# Minibinder variants against a cupin domain-containing protein

The target is a bacterial cupin domain-containing protein.

Target sequence: MHDRLTPAAALAALEKVDTPFVKVFQHGSLEVEIYRPIGVDRQTPHRRDELYAVVAGRGQFFCGGERRPFEPGEVLFVPAGAEHRFEDFSEDFCTWVFFYGPDGGEAG

Starting binder sequence: SLRQRLKKRMLRYVTRYAKKHPNDPILQALFREFLGYYRRIEALGPGDVVAEDVLFKKLYRVYKAFARELSKREPGR

Predicted starting complex, target first:
């Protein structure tokens, strides 16, 4: 079932790799990962626009100098190049990640 | 369990990066402290639930300290 993504299947795939993320789907420019950072989110700005869709967990989301709480079911937009990170998140935190579009992001 | 999976992944992570920084006294000290708590958790018997919770929280705290110190040395997920 390559056209259906579930958290259970994605997390099972994540258990097989040494990174906190794994790509589980790609079509055109769209790449989808499951992401489960442990304790500290050590990411750096990325070259394309991004959405997070929170699967589980709660915490703070820092983006572009602002910090706001997040919870499951939220969709968070990060423009290409923006400094961002999850902070103070619960042990069970995990999220879908959607990268799409060109380097430098889409024009507004 | 979630914590059993987290514990194993944390071990792989700190082992990998401690080996990349063999002469870094701060990362090496944190790695040794992490291993100490990890071994104590592995040595627990069945039914040591309270002790396991206490030790896991200490393990997790040391792990976060390691990851924060690592970020000062290199970026990346």
């Amino acid at each position: 079932m390559h056209d259906r993504l579930t958290p259970a299947a994605a997390l099972a795939a994540l258990e097989k790799v040494d990174t906190p993320f794994v790509k589980v789907f790609q079509h055109g420019s769209l790449e989808v990962e499951i992401y489960r950072p442990i304790g500290v989110d050590r990411q750096t700005p990325h070259r394309r626009d991004e959405l997070y869709a929170v699967v589980a967990g709660r915490g703070q989301f820092f983006c572009g100098g602002e910090r706001r709480p997040f919870e499951p079911g939220e969709v968070l937009f990060v423009p290409a190049g923006a400094e961002h990170r999850f902070e103070d998140f619960s042990e069970d935190f995990c999220t879908w990640v959607f990268f799409y579009g060109p380097d430098g992001g889409e024009a507004g | 369990s979630l914590r059993q999976r987290l514990k194993k992944r944390m071990l792989r992570y700190v082992t990998r990066y401690a080996k990349k920084h063999p002469n870094d006294p701060i990362l090496q000290a944190l790695f040794r402290e992490f291993l100490g708590y990890y071994r104590r958790i592995e040595a627990l018997g069945p039914g040591d639930v309270v002790a396991e919770d206490v030790l896991f929280k200490k393990l997790y705290r040391v792990y976060k300290a390691f990851a924060r110190e690592l970020s000062k040395r290199e970026p990346g997920r």

Every structure and binding effect described here is predicted by computation rather than measured.

## Y17F

Removing the hydroxyl from binder Y17, in helix 1, gives higher predicted affinity than the starting sequence. Neither ring makes steady contact with the target, and binder R9 stops packing against target I38, so the contacts do not explain the gain. This design becomes the template, the running best on which further edits are made and judged.

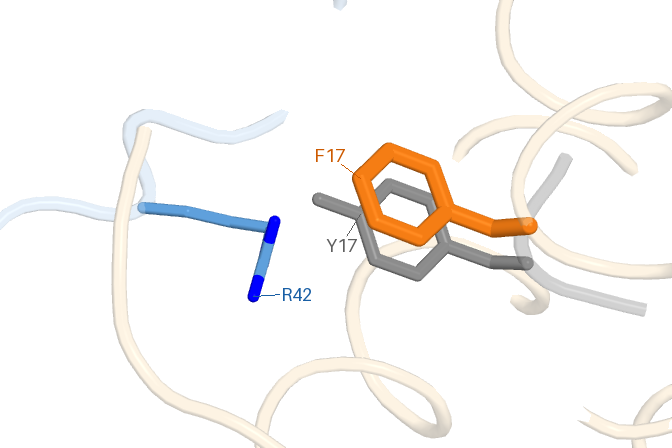
Y17F beside target R42, with the old side chain gray, the new one orange and the target blue. Throughout, dashed lines are the polar contacts of just the one model drawn; the description keeps to bonds found in a majority of the models.

## L6H+Y13R+R77Q

This combination is computed to be strongly unfavorable and is dropped. In the template's helix 1, L6 rests on target I38 and E91, and Y13 hydrogen-bonds to target R42. The terminal R77 lies against target F21, Y35 and Q43 and forms a salt bridge with target E33. The variant cannot be placed reliably, and no single edit can be blamed.

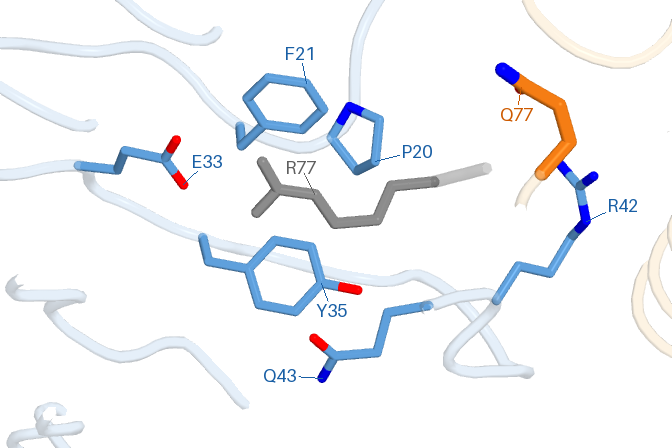
R77Q, overlaid on the template's pose, with target P20, F21, E33, Y35, R42 and Q43.

## L6A

Predicted affinity is much lower with alanine, so L6 stays. Leucine spans target I38 and E91, whereas alanine only grazes I38. Binder R9 also trades its hydrogen bonds to the target backbone at L14, V17 and T19 for the backbone of target R36, close to a like charge. Leucine's bulk may help keep helix 1 in register.

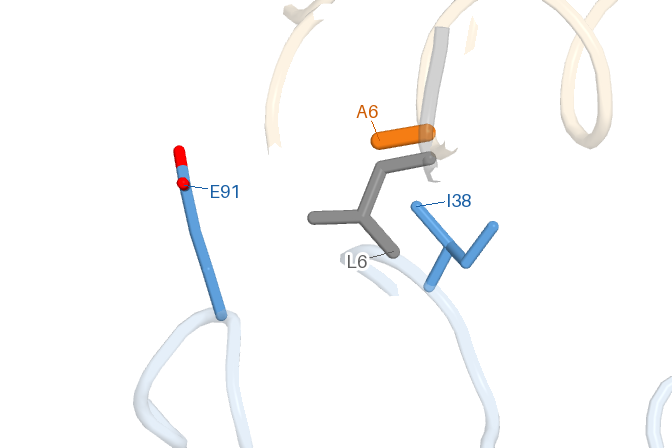
L6A with target I38 and E91.

## F56L+K64G+S71F

Together these helix 3 edits sharply lower predicted affinity, and the template stands. Binder F56 originally brushes target E91, K64 covers target G39 and V40, and S71 hydrogen-bonds to target R42. No dependable pose emerges for the variant. Glycine may loosen the helix, and phenylalanine lacks serine's hydroxyl, but their effects cannot be separated.

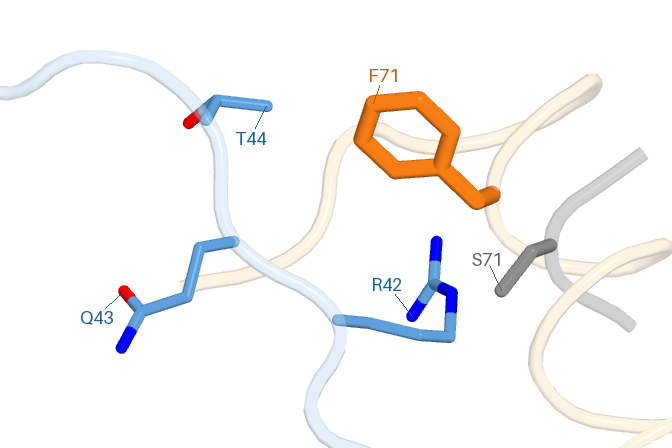
S71F with target R42, Q43 and T44.

## P75Y

Tyrosine in the binder's terminal loop is computed to be highly unfavorable and is not kept. Proline only skims target R42 and T44, while tyrosine settles against T44. That closer contact does not explain the loss; proline's rigidity may help shape the loop.

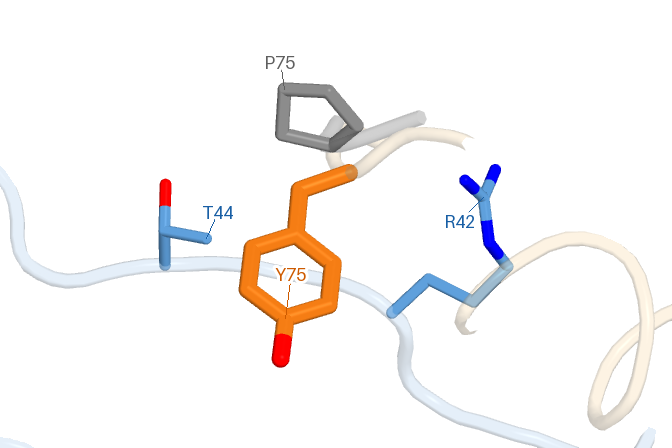
P75Y with target R42 and T44.

## M10F

Predicted affinity falls steeply with this helix 1 edit, and methionine is retained. Binder M10 lies against target I38, but the phenylalanine variant has no well-defined placement. A flexible chain plausibly fits around the branched isoleucine where a rigid ring cannot.

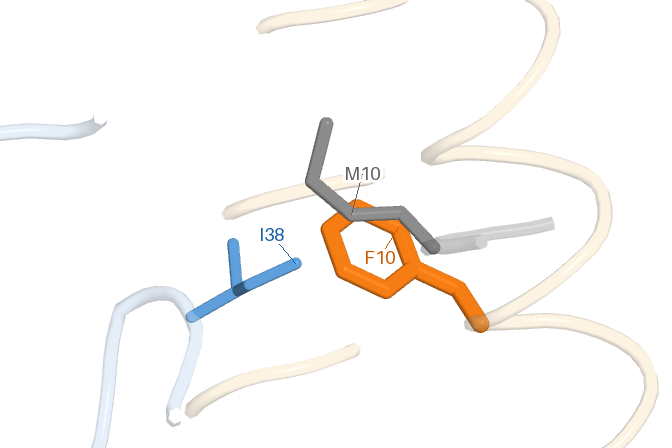
M10F with target I38.

## R16M

This edit leaves predicted affinity about the same, and the template is unchanged. Binder R16, in helix 1, makes only glancing contact with target D18 and T19, and methionine makes no steady contact. A backbone hydrogen bond between binder R77 and target R42 also disappears, apparently at little cost.

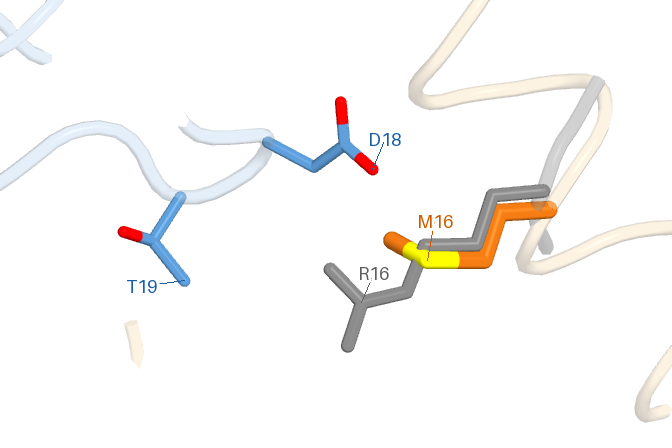
R16M with target D18 and T19.

## Y63H

Histidine at this helix 3 position is computed to be favorable and enters the template. It preserves tyrosine's packing against target I38 and adds a hydrogen bond to that residue's backbone, while binder A67 gains contact with target R42. The smaller ring probably puts a polar nitrogen where tyrosine's distant hydroxyl cannot serve.

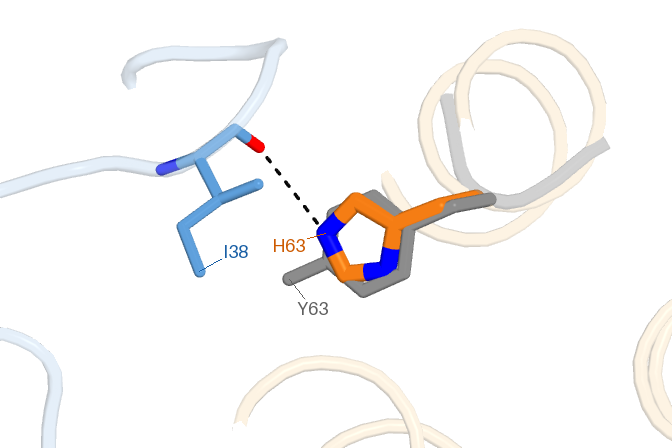
Y63H with target I38.

## R9K+K20R+A67V

Predicted affinity is higher, and all three edits are carried forward. In helix 1, K9 keeps arginine's hydrogen bonds to the target backbone at L14, V17 and T19 and adds packing against target I38. Binder position 20, previously without steady contact, now brings a positive charge near target R42, which is ordinarily repulsive. In helix 3, V67 offers more nonpolar surface to alanine's partners, target V40 and R42.

Target R42 also gains a hydrogen bond to the backbone of binder P75 and loses those to binder S71 and R77. Fuller packing may underlie the gain, but no edit is tested alone.

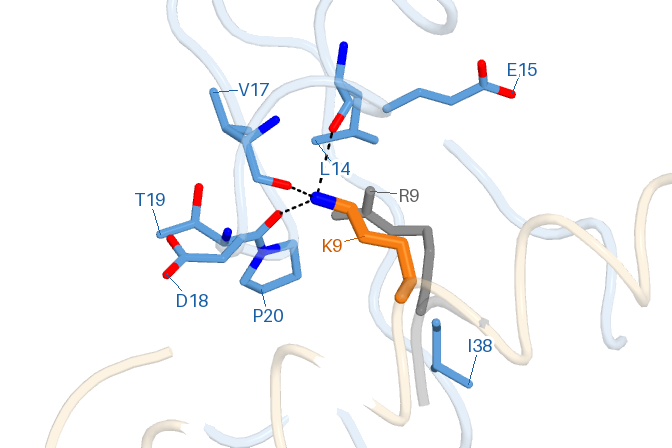
R9K with target L14, E15, V17, D18, T19, P20 and I38.

## S71A

The edit is computed to be roughly neutral, and serine stays. In this template, binder S71 touches target R42 without hydrogen bonding, and alanine does likewise, while the backbone of binder R77 gains a bond to that arginine. Small size seems to matter more here than the hydroxyl.

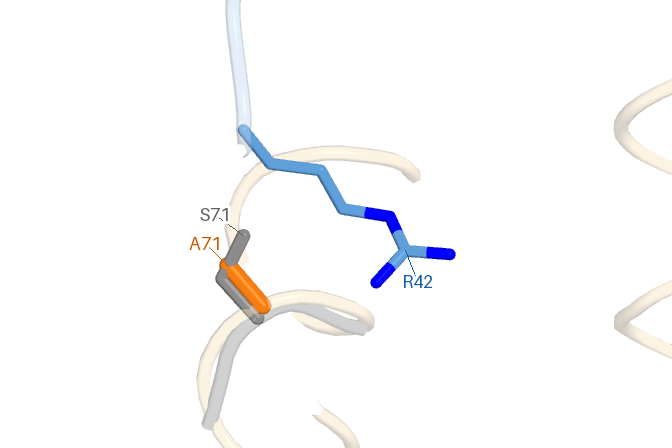
S71A with target R42.

## K64L

Leucine gives far lower predicted affinity and is discarded. Both side chains lie against target G39 and V40. Elsewhere, binder R12 loses its packing with target D18, and binder S71 switches from packing to hydrogen bonding with target R42. These modest shifts do not account for so large a loss.

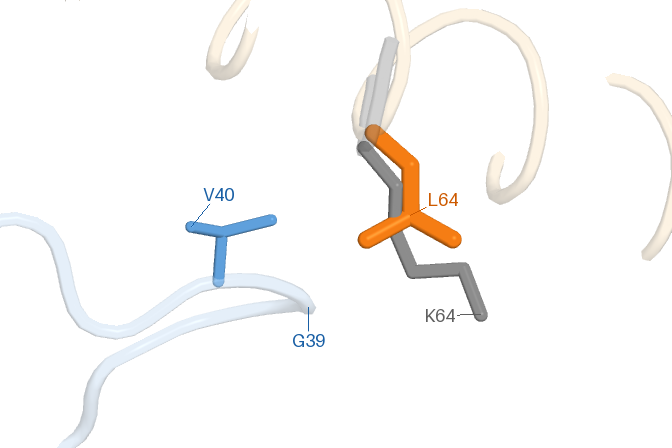
K64L with target G39 and V40.

## R12L+F56Y+R77K

The design is computed to be very unfavorable, so the template holds. In helix 1, L12 still touches target D18 but cannot supply arginine's hydrogen bonds to the target backbone at E15, K16 and V17. Binder Y56 loses a marginal contact with target E91, while K77 retains arginine's packing and its salt bridge to target E33. Position 12 is the likeliest cause, though this edit is not isolated.

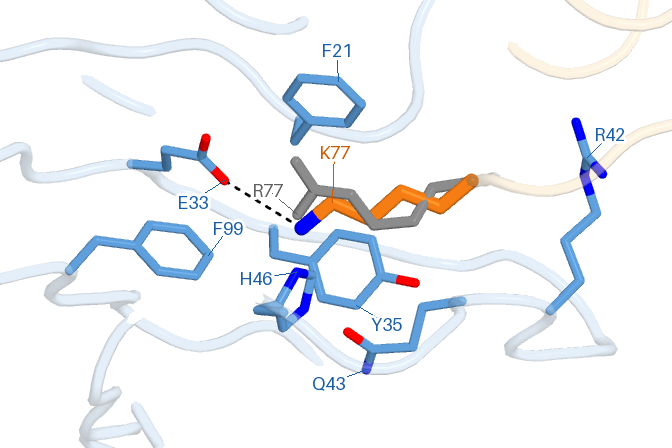
R77K with target F21, E33, Y35, R42 and Q43.

## F56W+L70V+G76P

Predicted affinity is much lower, and none of these edits is kept. Binder W56 gains packing and a hydrogen bond with target E91, but V70, in helix 3, loses leucine's contact with target R42. In the loop, P76 rests against target R42, Q43 and T44 without glycine's backbone hydrogen bond to R42. Binder K9 also loses its bond to target T19. Together the losses appear to outweigh the new contacts.

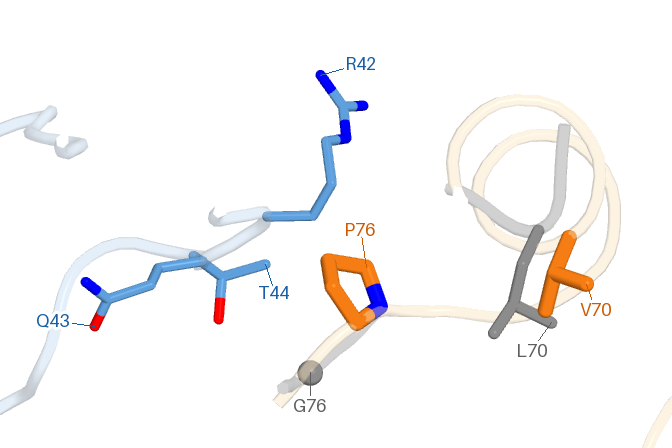
G76P and L70V with target R42, Q43 and T44.

## S71D

Aspartate is computed to be strongly unfavorable and is set aside. It forms a salt bridge with target R42 where serine simply packs, and binder R77 gains backbone hydrogen bonds. In helix 1, however, K9 loses packing with target L14 and its bond to target T19, and R12 loses its bond to target V17. The new charge pair may shift the binder at that helix's expense.

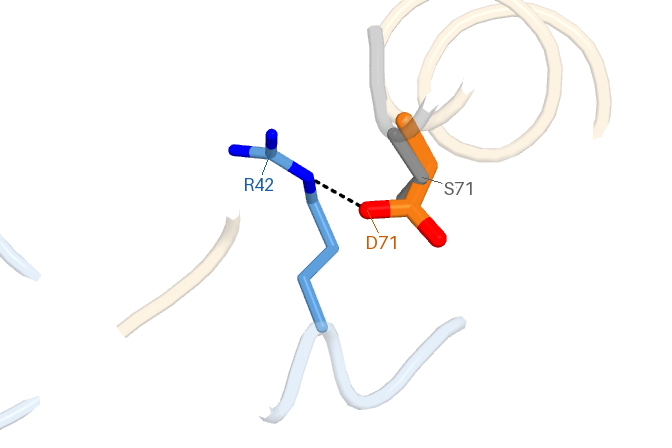
S71D with target R42.

## H63Y

Restoring tyrosine lowers predicted affinity, so H63 remains. Packing against target I38 survives, but the hydrogen bond to its backbone goes, as does the one between binder P75 and target R42. This supports the inference that histidine's advantage lies in its polar contact.

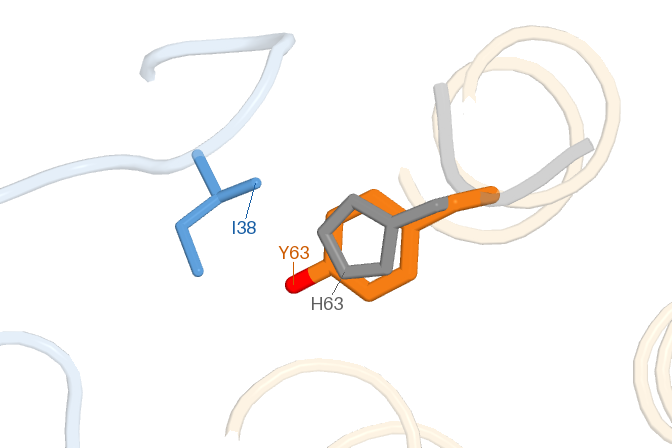
H63Y with target I38.

## R3Y

With tyrosine near the start of helix 1, predicted affinity is far lower, and the template keeps R3. Arginine's salt bridge to target E91 gives way to a faint touch. Binder L2 and L6 also lose contact with target D92 and E91, respectively, suggesting that the charge pair holds this end of the helix down.

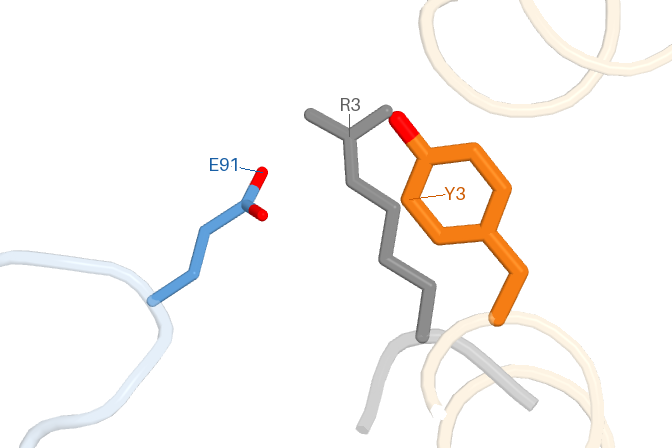
R3Y with target E91.

## R12W

This edit is computed to be highly unfavorable and is not adopted. Tryptophan lies against target V17 and D18 but forfeits arginine's hydrogen bonds to the target backbone at E15, K16 and V17. Binder K9 and Y13 lose packing too. Aromatic bulk seems a poor substitute for guanidinium donors facing exposed backbone.

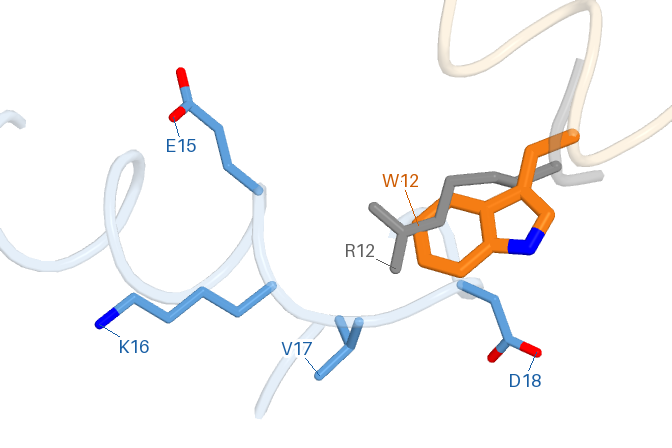
R12W with target E15, K16, V17 and D18.

## F56W+Y60S+P75D

Predicted affinity is lower, leaving the template in place. Binder W56 again hydrogen-bonds to target E91, and D75 keeps the backbone bond to target R42 while adding contact with target T44. In helix 3, S60 gives up tyrosine's packing against target I38, G39 and E91 and its hydrogen bond to the G39 backbone. That loss plausibly dominates, although the edits are not separated.

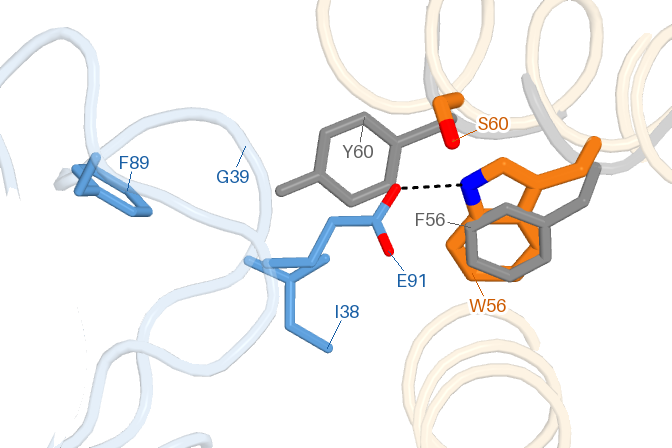
Y60S and F56W with target I38, G39, F89 and E91.

## R5Q

Predicted affinity is essentially unchanged, and R5 stays. Glutamine at this helix 1 position keeps arginine's packing against target E15 but loses the salt bridge, and binder R12 loses its packing with target D18. This charge pair appears to contribute little.

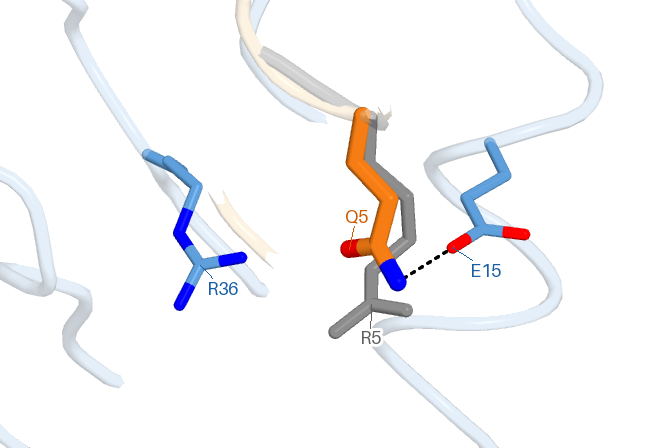
R5Q with target E15 and R36.

## What this target wants from a binder

The best design overall carries R9K+Y17F+K20R+Y63H+A67V, and its predicted affinity is much higher than that of the start.

Final binder sequence: SLRQRLKKKMLRYVTRFAKRHPNDPILQALFREFLGYYRRIEALGPGDVVAEDVLFKKLYRVHKAFVRELSKREPGR

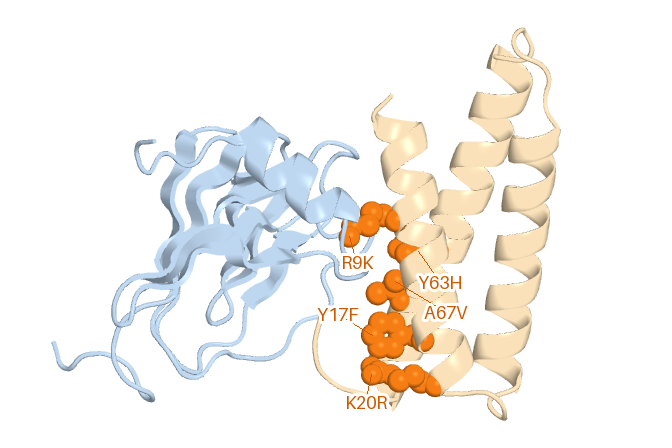
The final complex, with the target pale blue, the binder pale orange and side chains that differ from the start as orange spheres.

In binder helix 1, the predictions favor long, positively charged hydrogen-bond donors: R3 for target E91, and K9 and R12 for the target backbone between L14 and T19. Around target I38 and G39, they favor aliphatic packing from binder L6 and M10, with rings that both pack and hydrogen-bond at H63 and probably Y60. Binder F17 and K64 are preferred for reasons the contacts leave open.

Near target V40 and R42, the favored binder has nonpolar V67 and L70, a small neutral residue at 71, and P75 and G76 in a loop that bonds through its backbone. Its terminal positive side chain reaches target E33 beside F21 and Y35. Of these positions, only 71 and 75 are tested alone.

The predictions argue against aromatic replacements at binder positions 3, 10, 12 and 75, alanine at 6, leucine at 64 and aspartate at 71. They also caution against judging an edit by its nearest partner: a new salt bridge can accompany much lower predicted affinity when backbone hydrogen bonds elsewhere are lost.